# Mutations in a minibinder directed at flavodoxin

The target was flavodoxin from Actinomycetes: MTDKRVLVAYGTQNGGTAGIAEEIAATLEKDGVPAEARSAADVTDVTSYDAIVLGGGLYAGRWHRDARRFARRLKDPLLERPVWCFSSGPLDATATQKDVPPTRAVLRDMSRIEARGHTTFGGRLDPRPQGWLARSMAKRGMAHDWRDFEQIRAWAHSIATDLSKQ

The starting design was an 86-residue minibinder: SDDEQVALFDRAFATFDDFVRRINEAAALDDLAAVNAIEKEINAAFNDYYGRFTSAGNESSASELKIIHKVVMGEVNEYRERRRKR

All structures and binding outcomes described here were predicted computationally, and none was measured.

1. Under F9W, predicted affinity for the target held steady. Binder F9, in helix 1, lay against Y59 and A60 in a target loop, and tryptophan met the same residues. The site apparently accepted either aromatic side chain, but the larger ring found no additional partner. The starting design remained the reference, the best design so far and the basis for the next mutation.

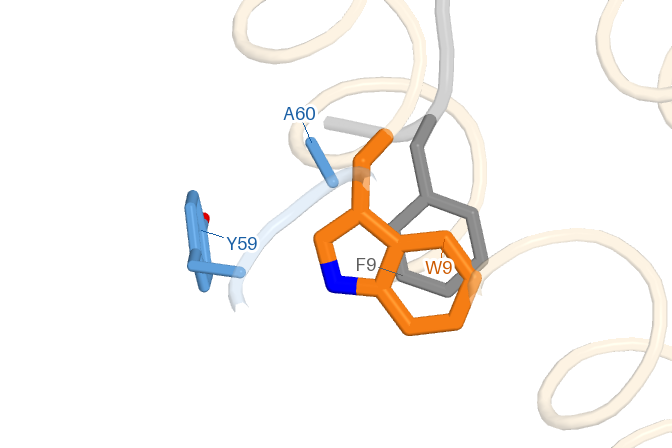
F9W beside target Y59 and A60, with the old side chain in gray, the new one in orange and target residues in blue. These views use one predicted model apiece and draw its polar contacts as dashes; the description keeps to bonds found in a majority of the models.

2. Under A62I, the modelled affinity of the binder moved upward. Neither alanine nor isoleucine at this helix 3 position kept up a contact with the target. Elsewhere, binder D2 replaced binder D3 in a salt bridge with target R62, settled against target R68 and approached the like charge of target D109. The larger side chain may have adjusted the binder's own packing, but the contacts gave no clear explanation. A62I was carried forward.

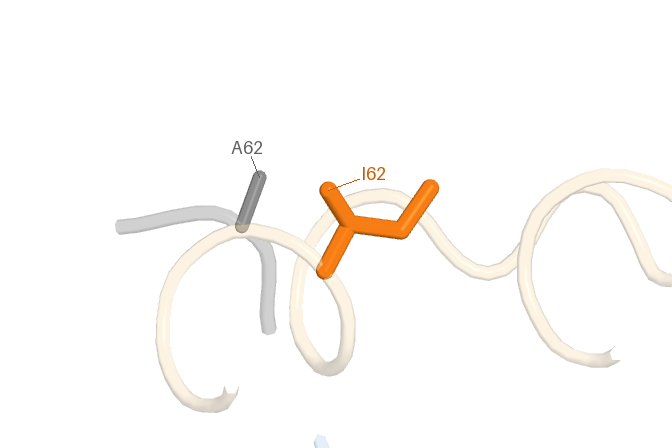
A62I, with no target residue near enough to be drawn.

3. N58R was predicted to weaken binding greatly. Binder N58, in the loop before helix 3, had formed a hydrogen bond with target R62. Arginine gave up that bond and placed a positive charge near target R104. Binder D2 also lost its salt bridge with target R62, although binder D10 gained one with target R128. Repulsion and the missing bonds probably both contributed, and the reference kept N58.

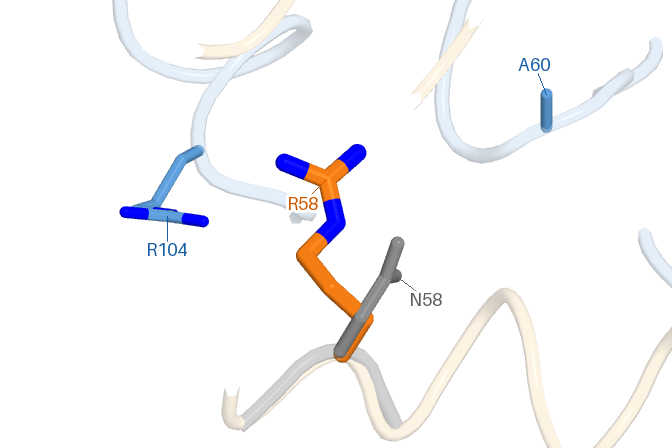
N58R with target A60 and R104, the old binder superimposed on the new pose.

4. With S61A, computed affinity for the target went up. Binder S61, in helix 3, had only grazed target A60, whereas alanine rested against it. Nearby, binder N58 gained a hydrogen bond to the backbone of the same target residue. A methyl group plausibly suited this small nonpolar contact better than a hydroxyl did, and alanine also favors helix formation. The design carrying A62I/S61A became the reference.

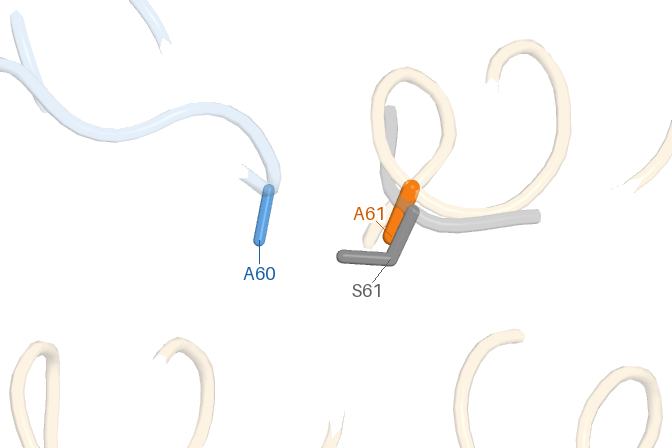
S61A next to target A60.

5. Under D17F, the binder's predicted affinity moved sharply downward. Binder D17, in helix 1, had touched target W132 and L133 and formed hydrogen bonds with their backbone. Phenylalanine retained only the contact with W132, and the binder shifted on the target. A carboxylate can accept hydrogen bonds from backbone amides, a role that a phenyl ring cannot fill, so the mutation probably removed an anchor. It was not retained.

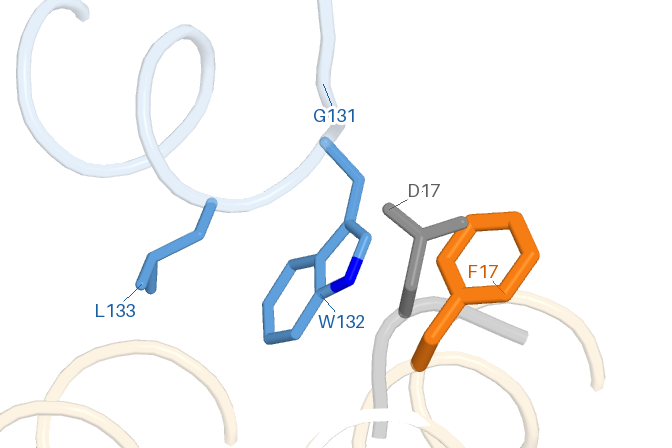
D17F with target G131, W132 and L133.

6. In the calculations, D2L weakened binding. At the start of helix 1, binder D2 had formed salt bridges with target R62 and R108. Leucine lay against target R62 and A105 and removed the unfavorable charge near target D109, but it could form neither bridge. Binder D3 switched its own bridge from target R68 to R62. An acid seemed to serve this arginine-rich patch better than a nonpolar group, and D2 was kept.

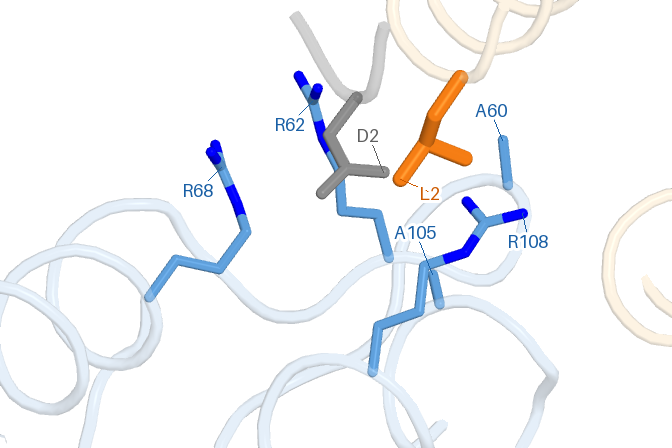
D2L among target A60, R62, R68, A105 and R108.

7. Under N24E, expected affinity for the target stayed about level. Binder N24, in helix 1, leaned on target W132, and glutamate did likewise. The new negative charge found no salt-bridge partner, which suggested that the side chain still supplied little more than a surface against the indole ring. The reference was unchanged.

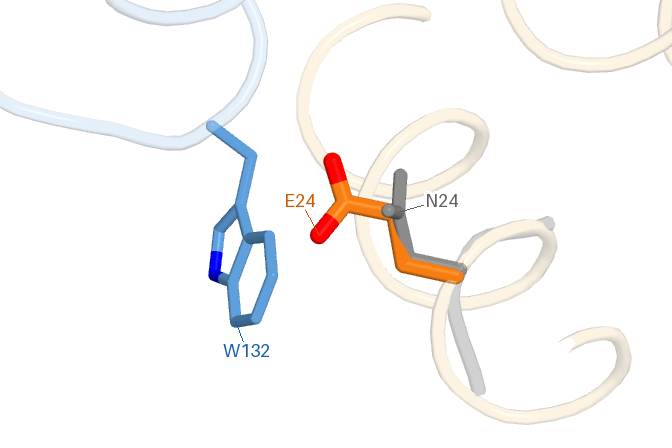
N24E beside target W132.

8. With E75F, the modelled affinity of the binder fell steeply. Binder E75, in helix 3, had made a hydrogen bond to target S136 and salt bridges with target K139 and R140. Phenylalanine touched S136 and R140 but made none of these polar interactions, and binder E78 also lost its bridge to K139. Contacts gained elsewhere evidently could not make up for the disruption of this charged network. The reference kept E75.

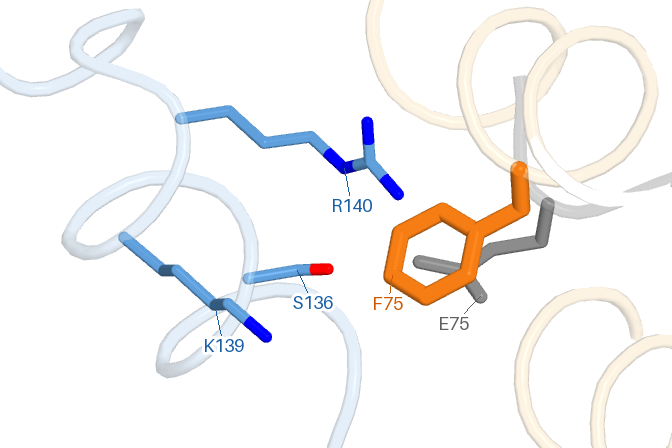
E75F with target S136, K139 and R140.

9. N24R was predicted to leave binding essentially unchanged. Like asparagine and glutamate at this binder position, arginine lay against target W132. It also came near the positive charges of target K139 and R140, with no evident net cost. Because neutral, acidic and basic side chains fared alike, position 24 appeared largely indifferent to charge. The mutation was not carried forward.

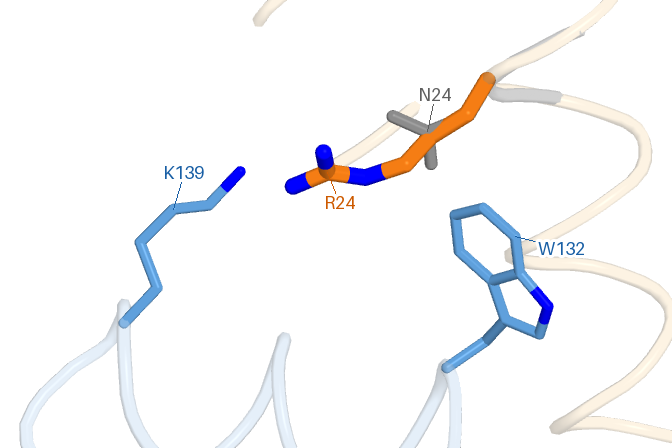
N24R with target W132 and K139.

10. Under R21Q, computed affinity for the target held steady. Binder R21, in helix 1, flanked target W132, and glutamine preserved that contact. A salt bridge also appeared between binder D3 and target R65. Although arginine can interact favorably with an aromatic ring through its charge, that charge seemed dispensable here. The reference stayed as it was.

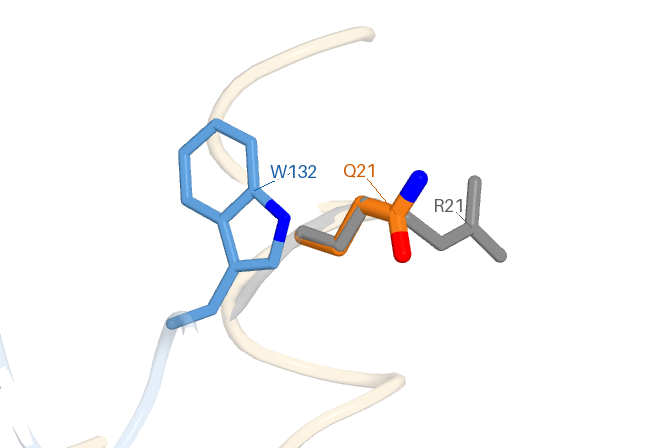
R21Q next to target W132.

11. Under I68R, the binder's predicted affinity moved downward. Binder I68, in helix 3, had packed against target L133, and arginine still reached that residue. One turn along the helix, binder V71 exchanged its packing against target R140 for contact with target M142. The likely cost lay in setting a flexible, charged side chain against a leucine, where isoleucine had offered a compact hydrophobic surface. I68 was retained.

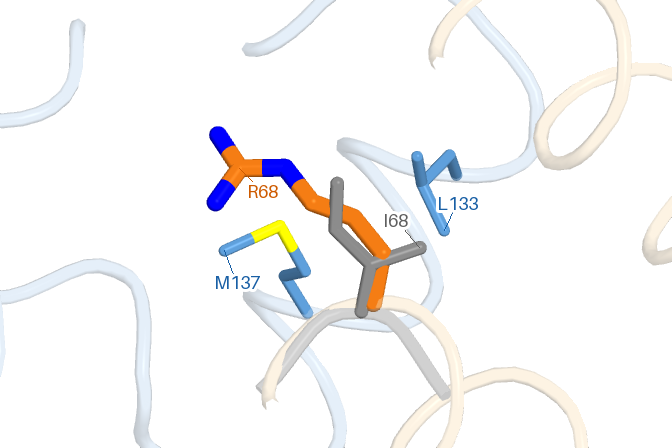
I68R with target L133 and M137.

12. D17V was predicted to weaken binding severely. Valine made only glancing contact with target W132 and lost the hydrogen bonds that binder D17 had formed with the backbone of target W132 and L133. Binder V20 also parted from L133. A small hydrophobic residue had now fared as poorly in kind as a large one, pointing to the lost hydrogen bonds, more than to size, as the shared cause. The reference kept D17.

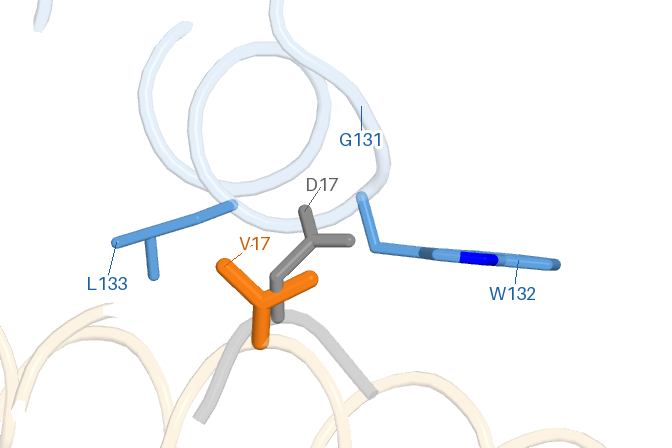
D17V with target G131, W132 and L133.

13. With Q5P, modelled affinity for the target went down. Both glutamine and proline at this helix 1 position touched target R62. The losses lay elsewhere and included the salt bridge from binder D2 to target R108 and the hydrogen bond from binder N58 to target R62. Proline lacks an amide hydrogen and restricts the backbone, so it may have distorted the start of the helix. The mutation was set aside.

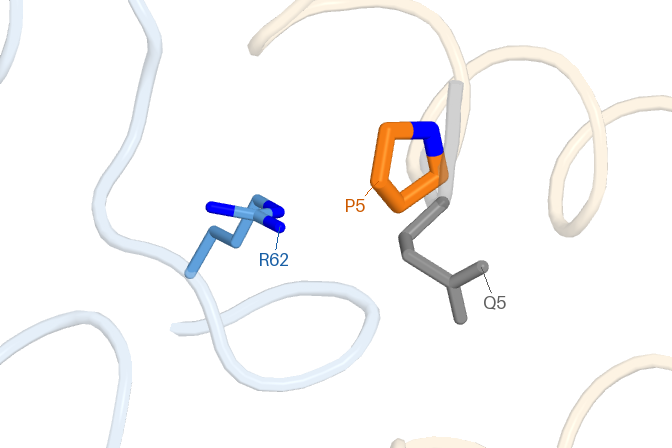
Q5P beside target R62.

14. Under G57W, the expected affinity of the binder scarcely moved. Binder G57, in the loop before helix 3, had brushed target R104, while tryptophan made no lasting contact with the target. The ring presumably lay clear of the interface, where its bulk neither helped nor interfered. The reference retained glycine.

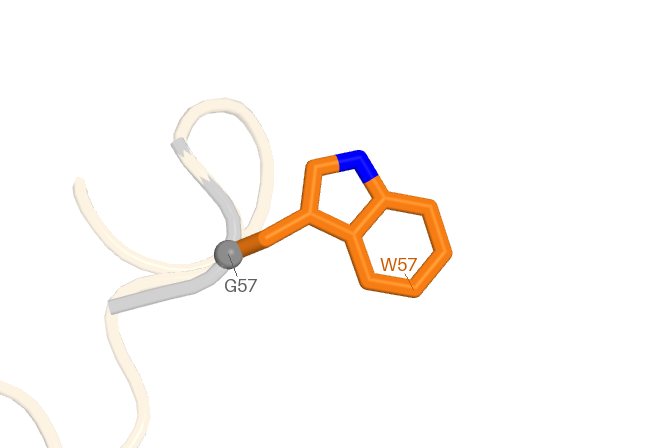
G57W, with no target residue close enough to be shown.

15. In the calculations, S60G strengthened binding. Serine and glycine, near the start of binder helix 3, each made only light contact with target G61 and T103. Around them, binder E59 gained a hydrogen bond to the backbone of target R104, and binder E64 came to rest on target Y59. Binder D2 took over the salt bridge to target R68 from binder D3, while binder D10 stopped packing against Y59. Removing the side chain may have let this end of the helix settle more favorably against the target loops. S60G joined A62I/S61A in the reference.

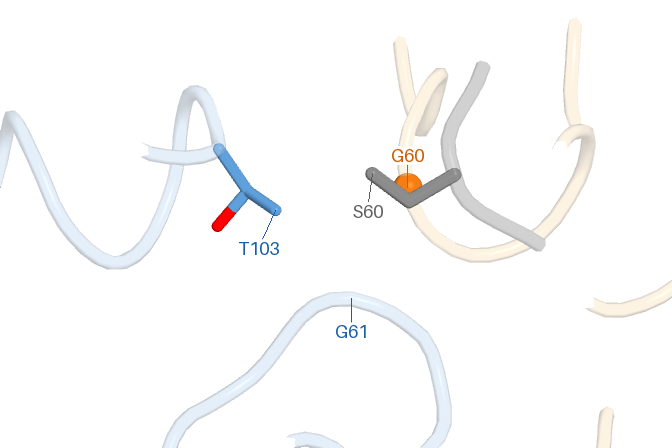
S60G with target G61 and T103.

16. Under I67K, predicted affinity for the target remained about the same. Binder I67, in helix 3, had lain against target D92 and M142. Lysine replaced that packing with a salt bridge to D92. The two kinds of interaction appeared to be of similar value at a position bordered by both an acidic and a nonpolar residue. The reference kept isoleucine.

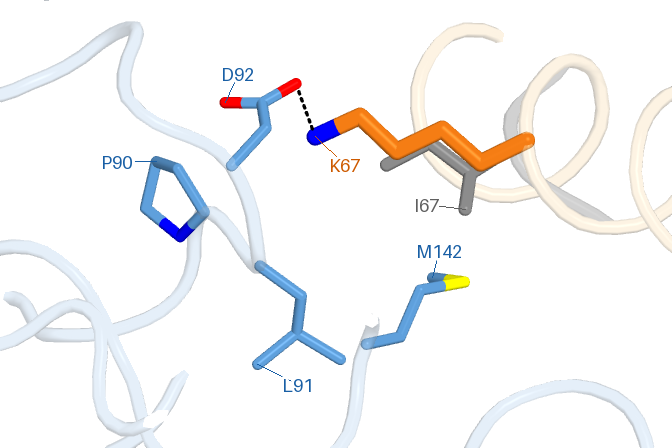
I67K among target P90, L91, D92 and M142.

17. With F9R, the binder's computed affinity dropped sharply. Arginine kept the contact that binder F9 had made with target A60 but lost the one with target Y59. The hydrogen bond from binder D10 to Y59 also disappeared, as did those from binder G57 and E59 to target R104. Since tryptophan had been tolerated, position 9 seemed to need a large nonpolar surface against the tyrosine, which may also have steadied the surrounding bonds. F9 was retained.

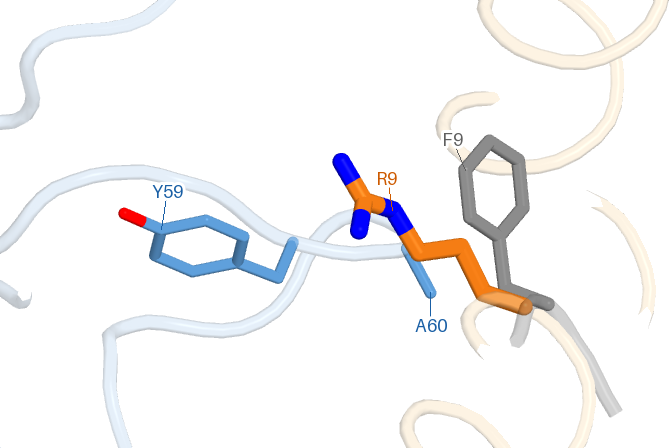
F9R with target Y59 and A60.

18. D10F was predicted to weaken binding greatly. Binder D10, in helix 1, had formed a hydrogen bond with target Y59, and phenylalanine packed against that residue instead. At the same time, binder F9 lost its contact with Y59, and binder E59 lost its bond to the backbone of target R104. The new ring probably competed with F9 while depriving the tyrosine of a polar partner. The reference kept D10.

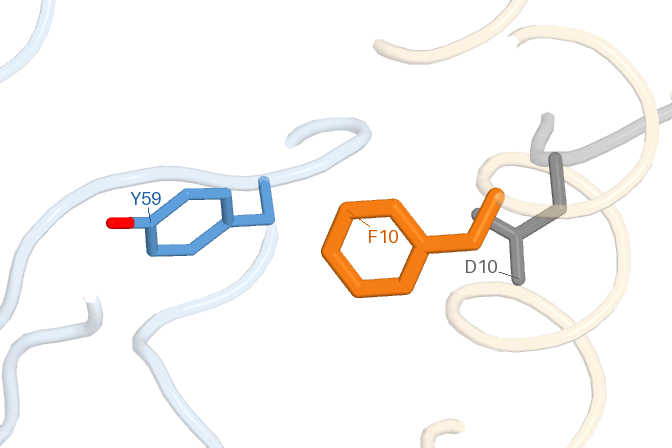
D10F beside target Y59.

The best design overall carried S60G/S61A/A62I and was predicted to bind far better than the starting design, with a confidently modelled interface. Its sequence was: SDDEQVALFDRAFATFDDFVRRINEAAALDDLAAVNAIEKEINAAFNDYYGRFTSAGNEGAISELKIIHKVVMGEVNEYRERRRKR

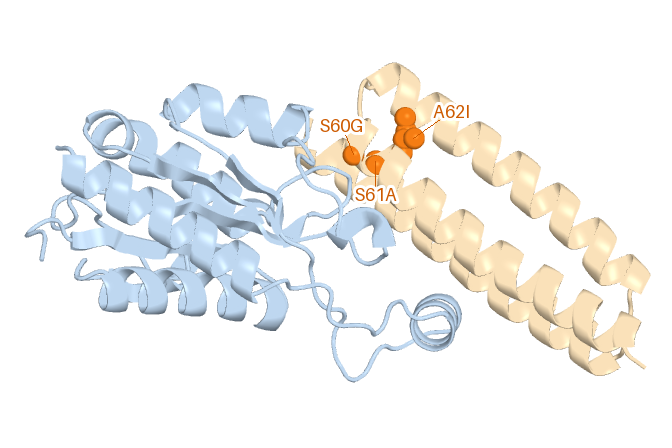
The final complex, with the target in pale blue, the binder in pale orange and the side chains that differ from the start as orange spheres.

Taken together, the predictions favored a binder with acidic side chains at specific sites. Binder D17 bonded to the backbone of target W132 and L133, binder D10 bonded to target Y59, and binder E75, accompanied by E78, paired with target K139 and R140. Hydrophobic replacements at positions 10, 17 and 75 carried large predicted penalties. Leucine carried a smaller one at binder position 2, where aspartate faced target R62, R68 and R108.

Between these polar anchors, the predictions favored an aromatic residue at binder position 9, against target Y59 and A60, and a hydrophobic one at position 68, against target L133. Near the start of helix 3 they preferred asparagine at 58, glycine at 60, alanine at 61 and isoleucine at 62, the last without any direct contact to account for it. Binder positions 21, 24, 57 and 67 tolerated the mutations tried. The changes to avoid, according to the predictions, were removal of the anchoring carboxylates, proline early in helix 1, and arginine at nonpolar positions 9 and 68 or at position 58 beside target R104.